User: The target is an arsenate reductase from Alphaproteobacteria: MITLYGIKTCETCRKATRALEEAGREVTVVDLRKDPPTTAFLEALIAAAPDKALNRSSATWRKLPDEEKARAETDLAGLLRDNPTLIKRPVIMDEDGGLYVGWNAETKFALGP

The starting binder is a nanobody, numbered sequentially: QVQLVESGGGSVQAGGSLRLSCAASGKLSNFLWVGWFRQAPGKEREGVAALNRFNDRGYYADSVKGRFTVSLDNAKNTVYLQMNSLKPEDTALYYCAAAKSGSWSSIPRGEVDYWGQGTQVTVSA

In silico complex, binder last:
Amino acid sequence: MITLYGIKTCETCRKATRALEEAGREVTVVDLRKDPPTTAFLEALIAAAPDKALNRSSATWRKLPDEEKARAETDLAGLLRDNPTLIKRPVIMDEDGGLYVGWNAETKFALGP
Amino acid sequence: QVQLVESGGGSVQAGGSLRLSCAASGKLSNFLWVGWFRQAPGKEREGVAALNRFNDRGYYADSVKGRFTVSLDNAKNTVYLQMNSLKPEDTALYYCAAAKSGSWSSIPRGEVDYWGQGTQVTVSA
Repeated sequence: MITLYGIKTCETCRKATRALEEAGREVTVVDLRKDPPTTAFLEALIAAAPDKALNRSSATWRKLPDEEKARAETDLAGLLRDNPTLIKRPVIMDEDGGLYVGWNAETKFALGP
Repeated sequence: QVQLVESGGGSVQAGGSLRLSCAASGKLSNFLWVGWFRQAPGKEREGVAALNRFNDRGYYADSVKGRFTVSLDNAKNTVYLQMNSLKPEDTALYYCAAAKSGSWSSIPRGEVDYWGQGTQVTVSA
């Protein structure tokens, strides 16, 4: 069972889910707005993917006041908790607990669609 | 920068129980994986049990499933391995380990960032 963490409006998350299912994998989707991430979840994400966890390309990021953007350096877990749309999506955990961030060539190679 | 110190090893008869502890000097919240490996004489080091801090699930070698439980006490920054129904085959040096990344199947191959010194567990027939 693969767990995919995303947001309902995330098209990349839907594409990744479809690709994995078409490859014969069982996928469970967790909506980060409905099931808000814990601080522990976010700290583990940041530890595993320190350069990838924050989505600086999002409209949410571009609209943030400078004071909030500065939290990326001082309280990244808190910033992501307050703004789930800033979390780089999808976050995918495979059956062996491997953690992958983003639907990119590295993730596709690891997960095999 | 993280030191892992194991305790709780010893000798027991088959069918007995032991609980291993691993105290960490640095925040275990900085790791995706915390857990336990073992090495018996003449064998390669193998994963025994590890906790994935992202999904809060324990992962276990088939040989220990149902008998061993890994757990974490965040307040004490300590990882435990509860070992029940011990068998002579469980005799080994047990190491605490922490890793920032990897999957359960890949961790034994060098993705462990920090190792403890090991604690001996000996199970007599």

Where does it sit?

Expert: Its CDR2 covers a hydrophobic patch between the target's helix (F41, A44) and strands (Y5, M93), while CDR3 hydrogen-bonds to D96 in a target loop. All structures and outcomes here are computed predictions, untested by experiment. Each round changes the best binder so far, the reference, and is compared with it.

User: What do N30S, S101Y and S103T do?

Expert: N30 grazes target A47, S101 has no stable partner, and S103 lies against target D96. Together the changes are predicted to impair binding. The variant cannot be placed reliably, so the cause is unclear.

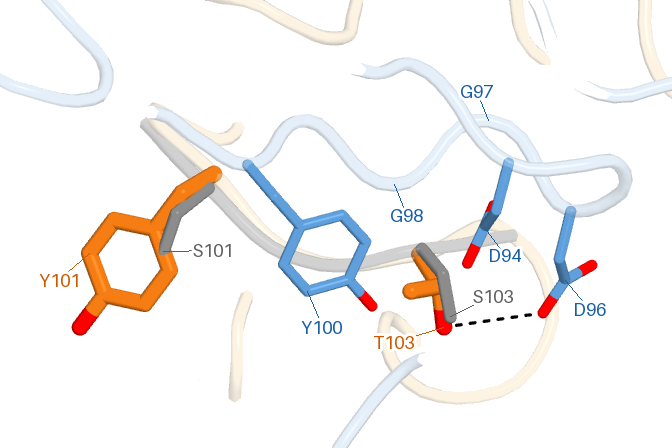
S103T and S101Y near target D96 and G98, with old side chains gray, new ones orange and target residues blue. Each close-up shows one of several predicted models, with close polar atoms joined by dashes; the text counts only contacts that most of the models share.

User: What about F31I with Y59S?

Expert: F31 brushes target A47, and Y59 rests on target D96 and G97. Predicted binding is greatly impaired, with no dependable pose. Serine may be too small to cover that loop, though F31I could also contribute.

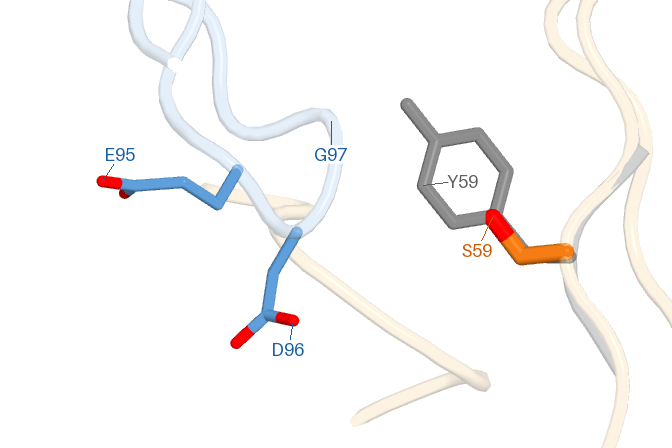
Y59S, overlaid on the reference pose, by target D96 and G97.

User: And S29L with F54E?

Expert: S29 just reaches target E43, while F54 nestles among target Y5, F41, A44, L45, V91, M93 and L99. The pair is predicted to impair binding severely, leaving the pose uncertain. Burying glutamate's charge in a hydrophobic patch is a likely cost.

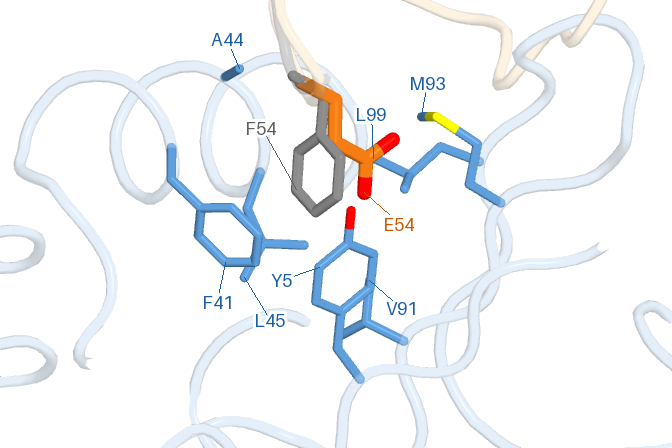
F54E, overlaid on the reference pose, among target F41, M93 and L99.

User: How does N30S fare with I107L?

Expert: N30 grazes target A47, and I107 has no lasting contact. These changes are predicted to improve binding and enter the reference. S30 and L107 behave like their predecessors, but binder K100 gains a backbone hydrogen bond to target A48. The effect may be indirect.

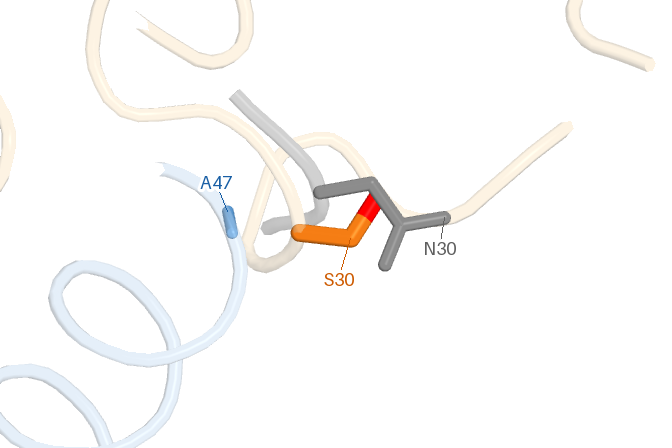
N30S beside target A47.

User: What follows from S29I and N55W?

Expert: S29 now hydrogen-bonds to target E43, and N55 leans on target M93. The prediction is badly impaired binding, without a trustworthy pose. Isoleucine cannot keep serine's side-chain hydrogen bond, and tryptophan may crowd the strand.

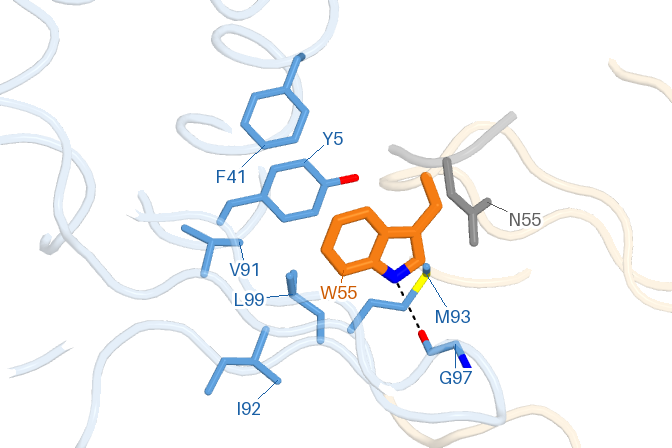
N55W near target Y5 and M93.

User: Suppose the changes are F54I and S103T?

Expert: F54 fills the hydrophobic patch, and S103 hydrogen-bonds to target D96. This pair is predicted to improve binding and becomes the reference. I54 keeps the patch contacts except V91. T103 keeps the bond and adds target G98, plausibly through its extra methyl. Binder K27 gains a salt bridge to target E43 and binder L32 meets target A48, while the K100 bond and N55 contact disappear. Neither change can claim the credit alone.

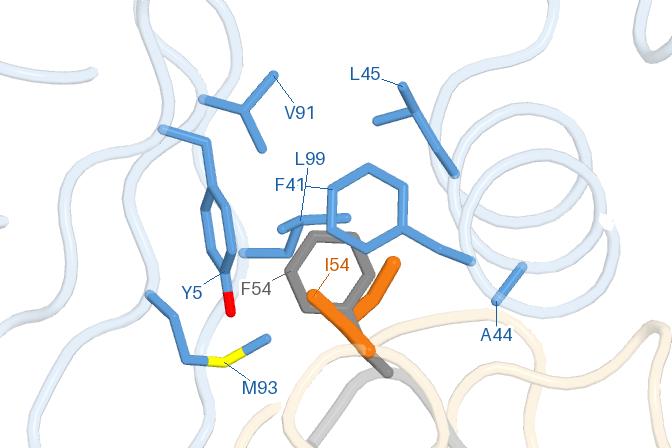
F54I among target F41, L45 and M93.

User: What happens with L32P and S101Y?

Expert: L32 touches target A48 and L99, while S101 has no regular partner. Binding is predicted to improve, so both stay. P32 lies along target A44, A47 and A48, and Y101 covers A48. Small alanines probably let these rings approach the helix closely. Binder R57 gains a hydrogen bond to target M1's backbone, although binder N52 loses its bond to target G97 and I54 leaves target Y5.

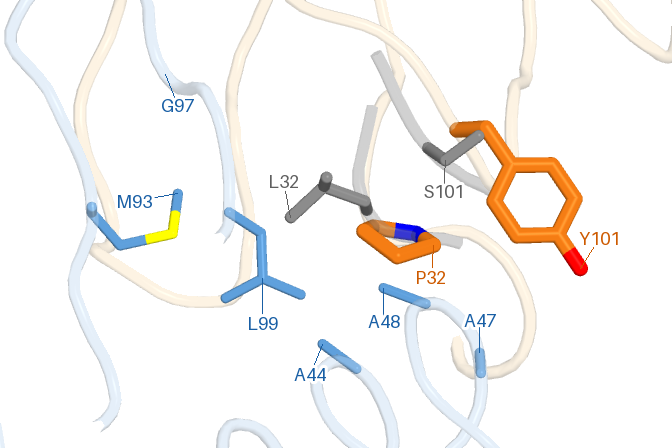
L32P and S101Y near target A44, A47 and A48.

User: How about Y59K and T103H?

Expert: Y59 covers target D96 and G97, and T103 hydrogen-bonds to D96. They are predicted to impair binding sharply, and no reliable placement emerges. Lysine might seem to suit aspartate, but shape may matter more here than charge.

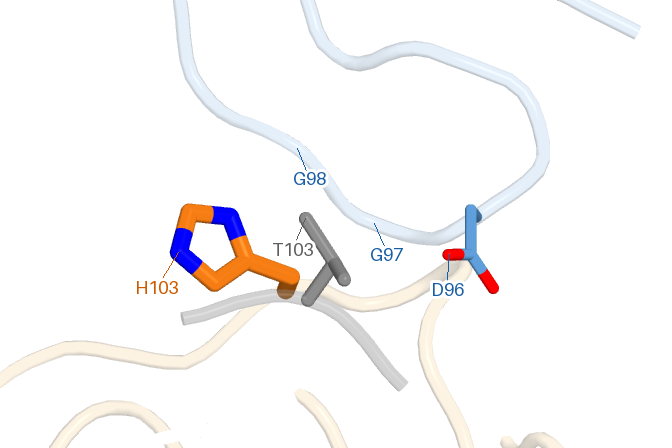
T103H, overlaid on the reference pose, by target D96 and G98.

User: And S30T with N52D?

Expert: S30 skims target A47, and N52 skims target M93 and G97. Predicted binding is heavily impaired, with the pose unresolved. Aspartate may be unwelcome near the target's acidic loop.

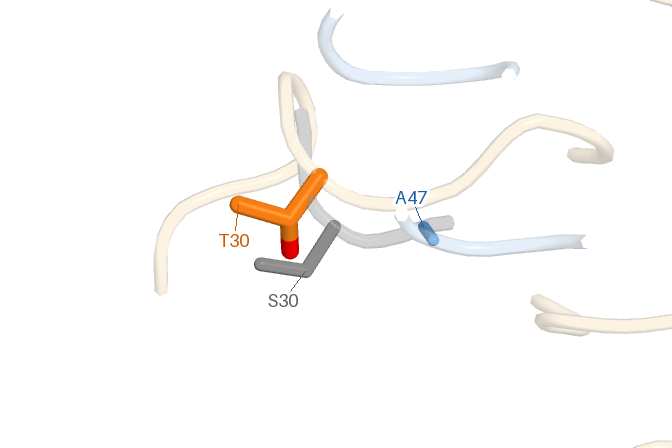
S30T, overlaid on the reference pose, beside target A47.

User: What do I54F and Y101K bring?

Expert: I54 contacts target F41, A44, L45, M93 and L99, and Y101 covers target A48. A large impairment of binding is predicted, with no clear pose. Phenylalanine fitted earlier designs, so losing the tyrosine ring, or an altered fit around 54, may be responsible.

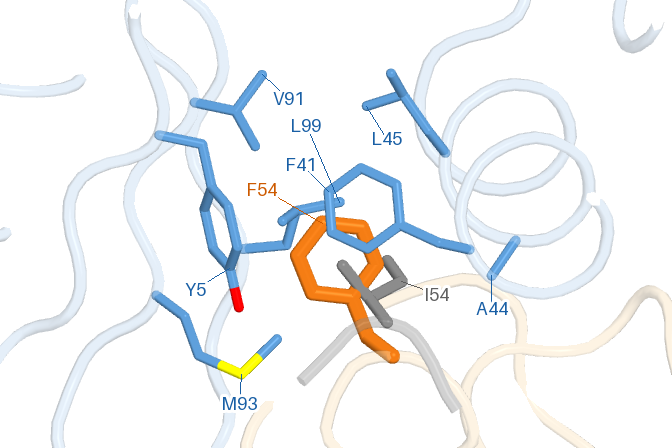
I54F among target F41, M93 and L99.

User: What about Y59W and Y101A?

Expert: Y59 rests on the target's D96 loop, and Y101 on target A48. The changes are predicted to impair binding greatly, and placement is unreliable. Alanine gives up the ring's surface, while tryptophan may be too broad for the loop.

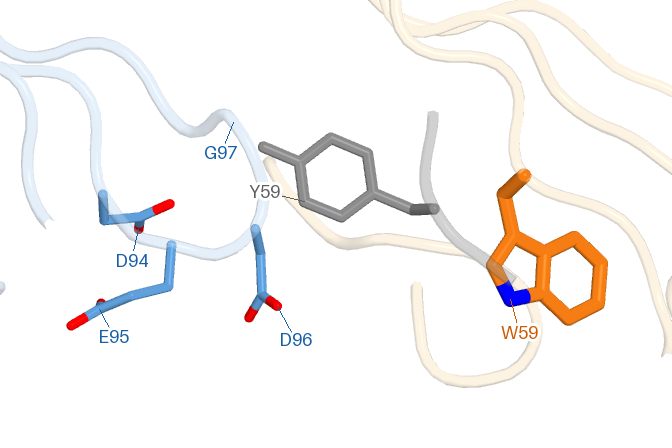
Y59W near target E95, D96 and G97.

User: And N55Q with R57Y?

Expert: N55 again touches target M93, and R57 hydrogen-bonds to target M1's backbone. Binding is predicted to be much impaired, without a settled pose. Tyrosine may be unable to replace arginine's long, flexible hydrogen-bond donor.

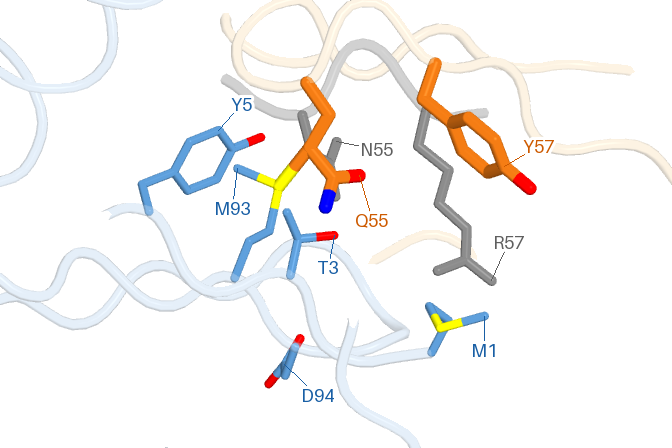
N55Q and R57Y near target M1 and M93.

User: How do N52H and I54Y fare?

Expert: N52 brushes target M93 and G97, and I54 occupies the hydrophobic patch. This combination is predicted to impair binding severely, leaving its position in doubt. Two rings may crowd CDR2, and tyrosine's hydroxyl could be costly to bury.

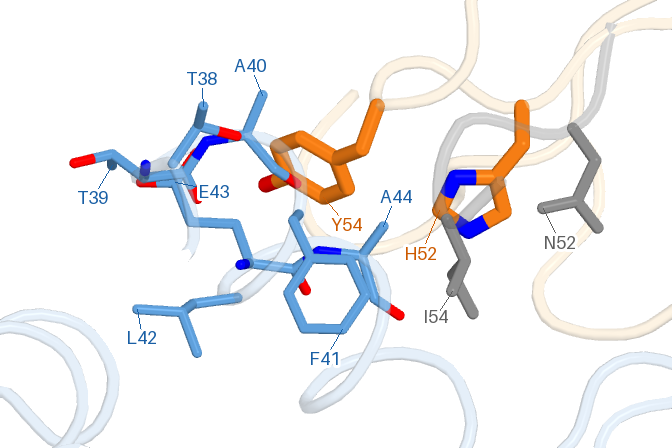
I54Y and N52H, overlaid on the reference pose, near target A40, F41 and A44.

User: What if I54F comes with G102Q?

Expert: I54 sits in the patch, and G102 grazes target G97. Greatly impaired binding is predicted, with no credible pose. Glutamine may not fit where glycine does, though I54F, shared with an earlier setback, is also suspect.

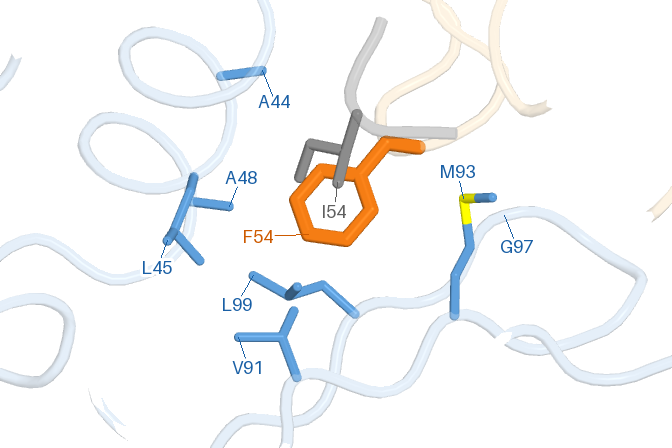
I54F near target L45, M93 and L99.

User: What do N52I and Y101H do?

Expert: N52 lightly meets target M93 and G97, while Y101 covers target A48. They are predicted to impair binding markedly. I52 settles against M93, but H101 only brushes target A47. R57's hydrogen bond goes, as does binder W104's packing against target D96. The smaller, more polar ring probably covers the helix less well.

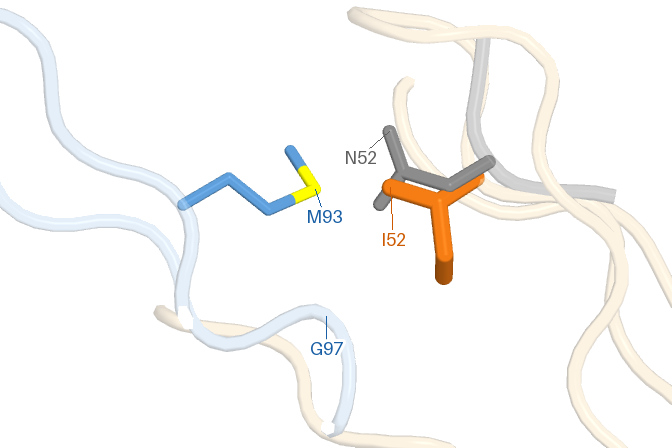
N52I beside target M93 and G97.

User: And F31Y, N55L and D56G?

Expert: Of these, only N55 has a consistent partner, target M93. Predicted binding is strongly impaired, and the pose is indeterminate. Glycine could loosen CDR2, but the contacts offer no explanation.

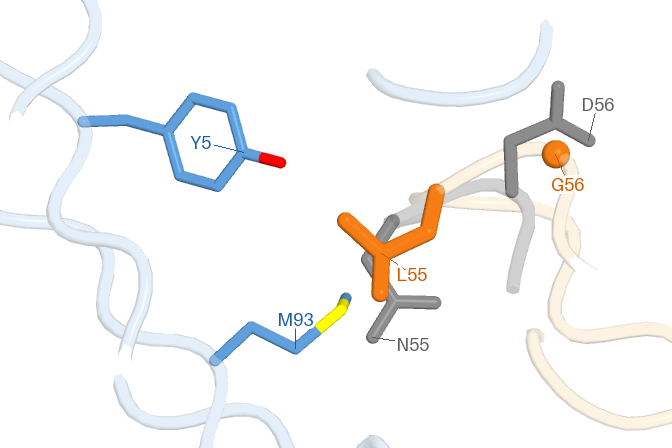
N55L and D56G near target Y5 and M93.

User: What about K27M, I54L and Y101T?

Expert: K27 no longer holds a stable contact, I54 fills the patch, and Y101 covers target A48. The trio is predicted to impair binding greatly. M27 stays unengaged, and L54 keeps the patch contacts, adding a backbone hydrogen bond to target Y5. But T101 scarcely reaches A48, and binder P32, Y59 and W104 all lose contacts. The missing tyrosine ring is a plausible cause.

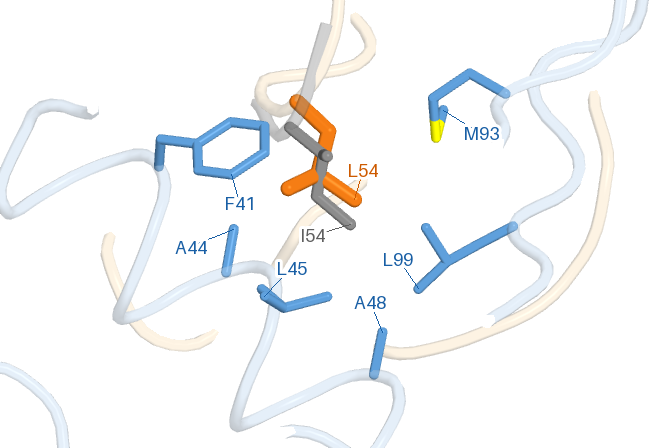
I54L among target F41, L45 and M93.

User: How do K100Y and T103S turn out?

Expert: K100 skims target A47 and A48, while T103 bonds to target D96 and touches G98. Binding is predicted to be impaired. Y100 rests on A47 and S103 keeps the bond, but the G98 contact goes, probably with threonine's methyl. R57's bond and binder S29's contact with target E43 also vanish.

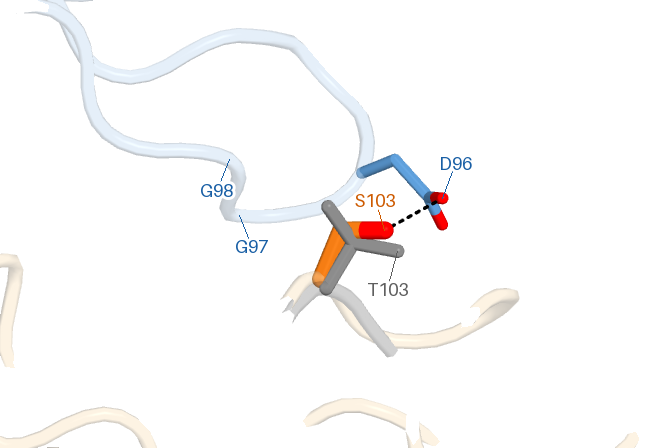
T103S near target D96 and G98.

User: And R53N, N55L and P108L?

Expert: R53 brushes target A40, F41 and A44, N55 touches target M93, and P108 has no steady partner. These changes are predicted to improve binding and join the reference. N53 only grazes A40, L55 lies against M93, and L108 stays unengaged. The pose shifts: S30 meets target T39, I54 reaches A40, and P32 trades target A47 and A48 for E43. Leucine plausibly suits methionine, but N55L also appeared in a setback, so its companions may matter.

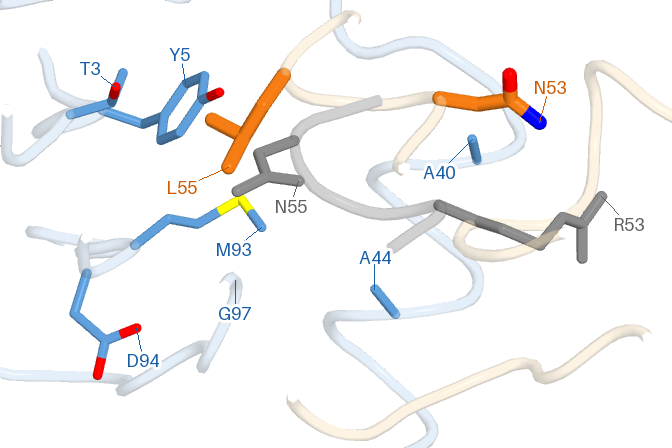
N55L and R53N near target A40 and M93.

User: Which design is best overall?

Expert: That last one, predicted to bind far better than the start, with a confidently modelled interface. It carries N30S, L32P, R53N, F54I, N55L, S101Y, S103T, I107L and P108L: QVQLVESGGGSVQAGGSLRLSCAASGKLSSFPWVGWFRQAPGKEREGVAALNNILDRGYYADSVKGRFTVSLDNAKNTVYLQMNSLKPEDTALYYCAAAKYGTWSSLLRGEVDYWGQGTQVTVSA

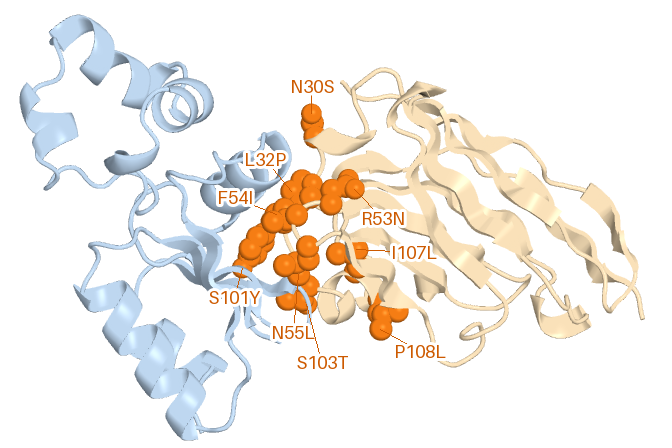
The final complex, target pale blue and binder pale orange, with side chains that differ from the start as orange spheres.

User: What does this target want from a binder?

Expert: The predictions favor hydrophobic side chains on the patch: I54 against target A40, F41 and M93, with L55 also on M93. Along the target helix, they favor small S30 by T39, compact P32 by E43 and A44, and Y101's ring over A47 and A48.

At the target loop, they favor hydrogen-bond donors. Binder T103 and S105 bond to D96, and W104 pairs with its backbone. R57 and Y59 bond to target E95's backbone, while W33 covers target G97.

They disfavor charged or polar residues at binder position 54, bulky rings at 55 and 103, and replacing N52, Y59 or Y101. Since changes always came in groups, and N30S, N55L, S101Y and S103T each appear in both gains and setbacks, these preferences are inferences that depend on the surrounding sequence.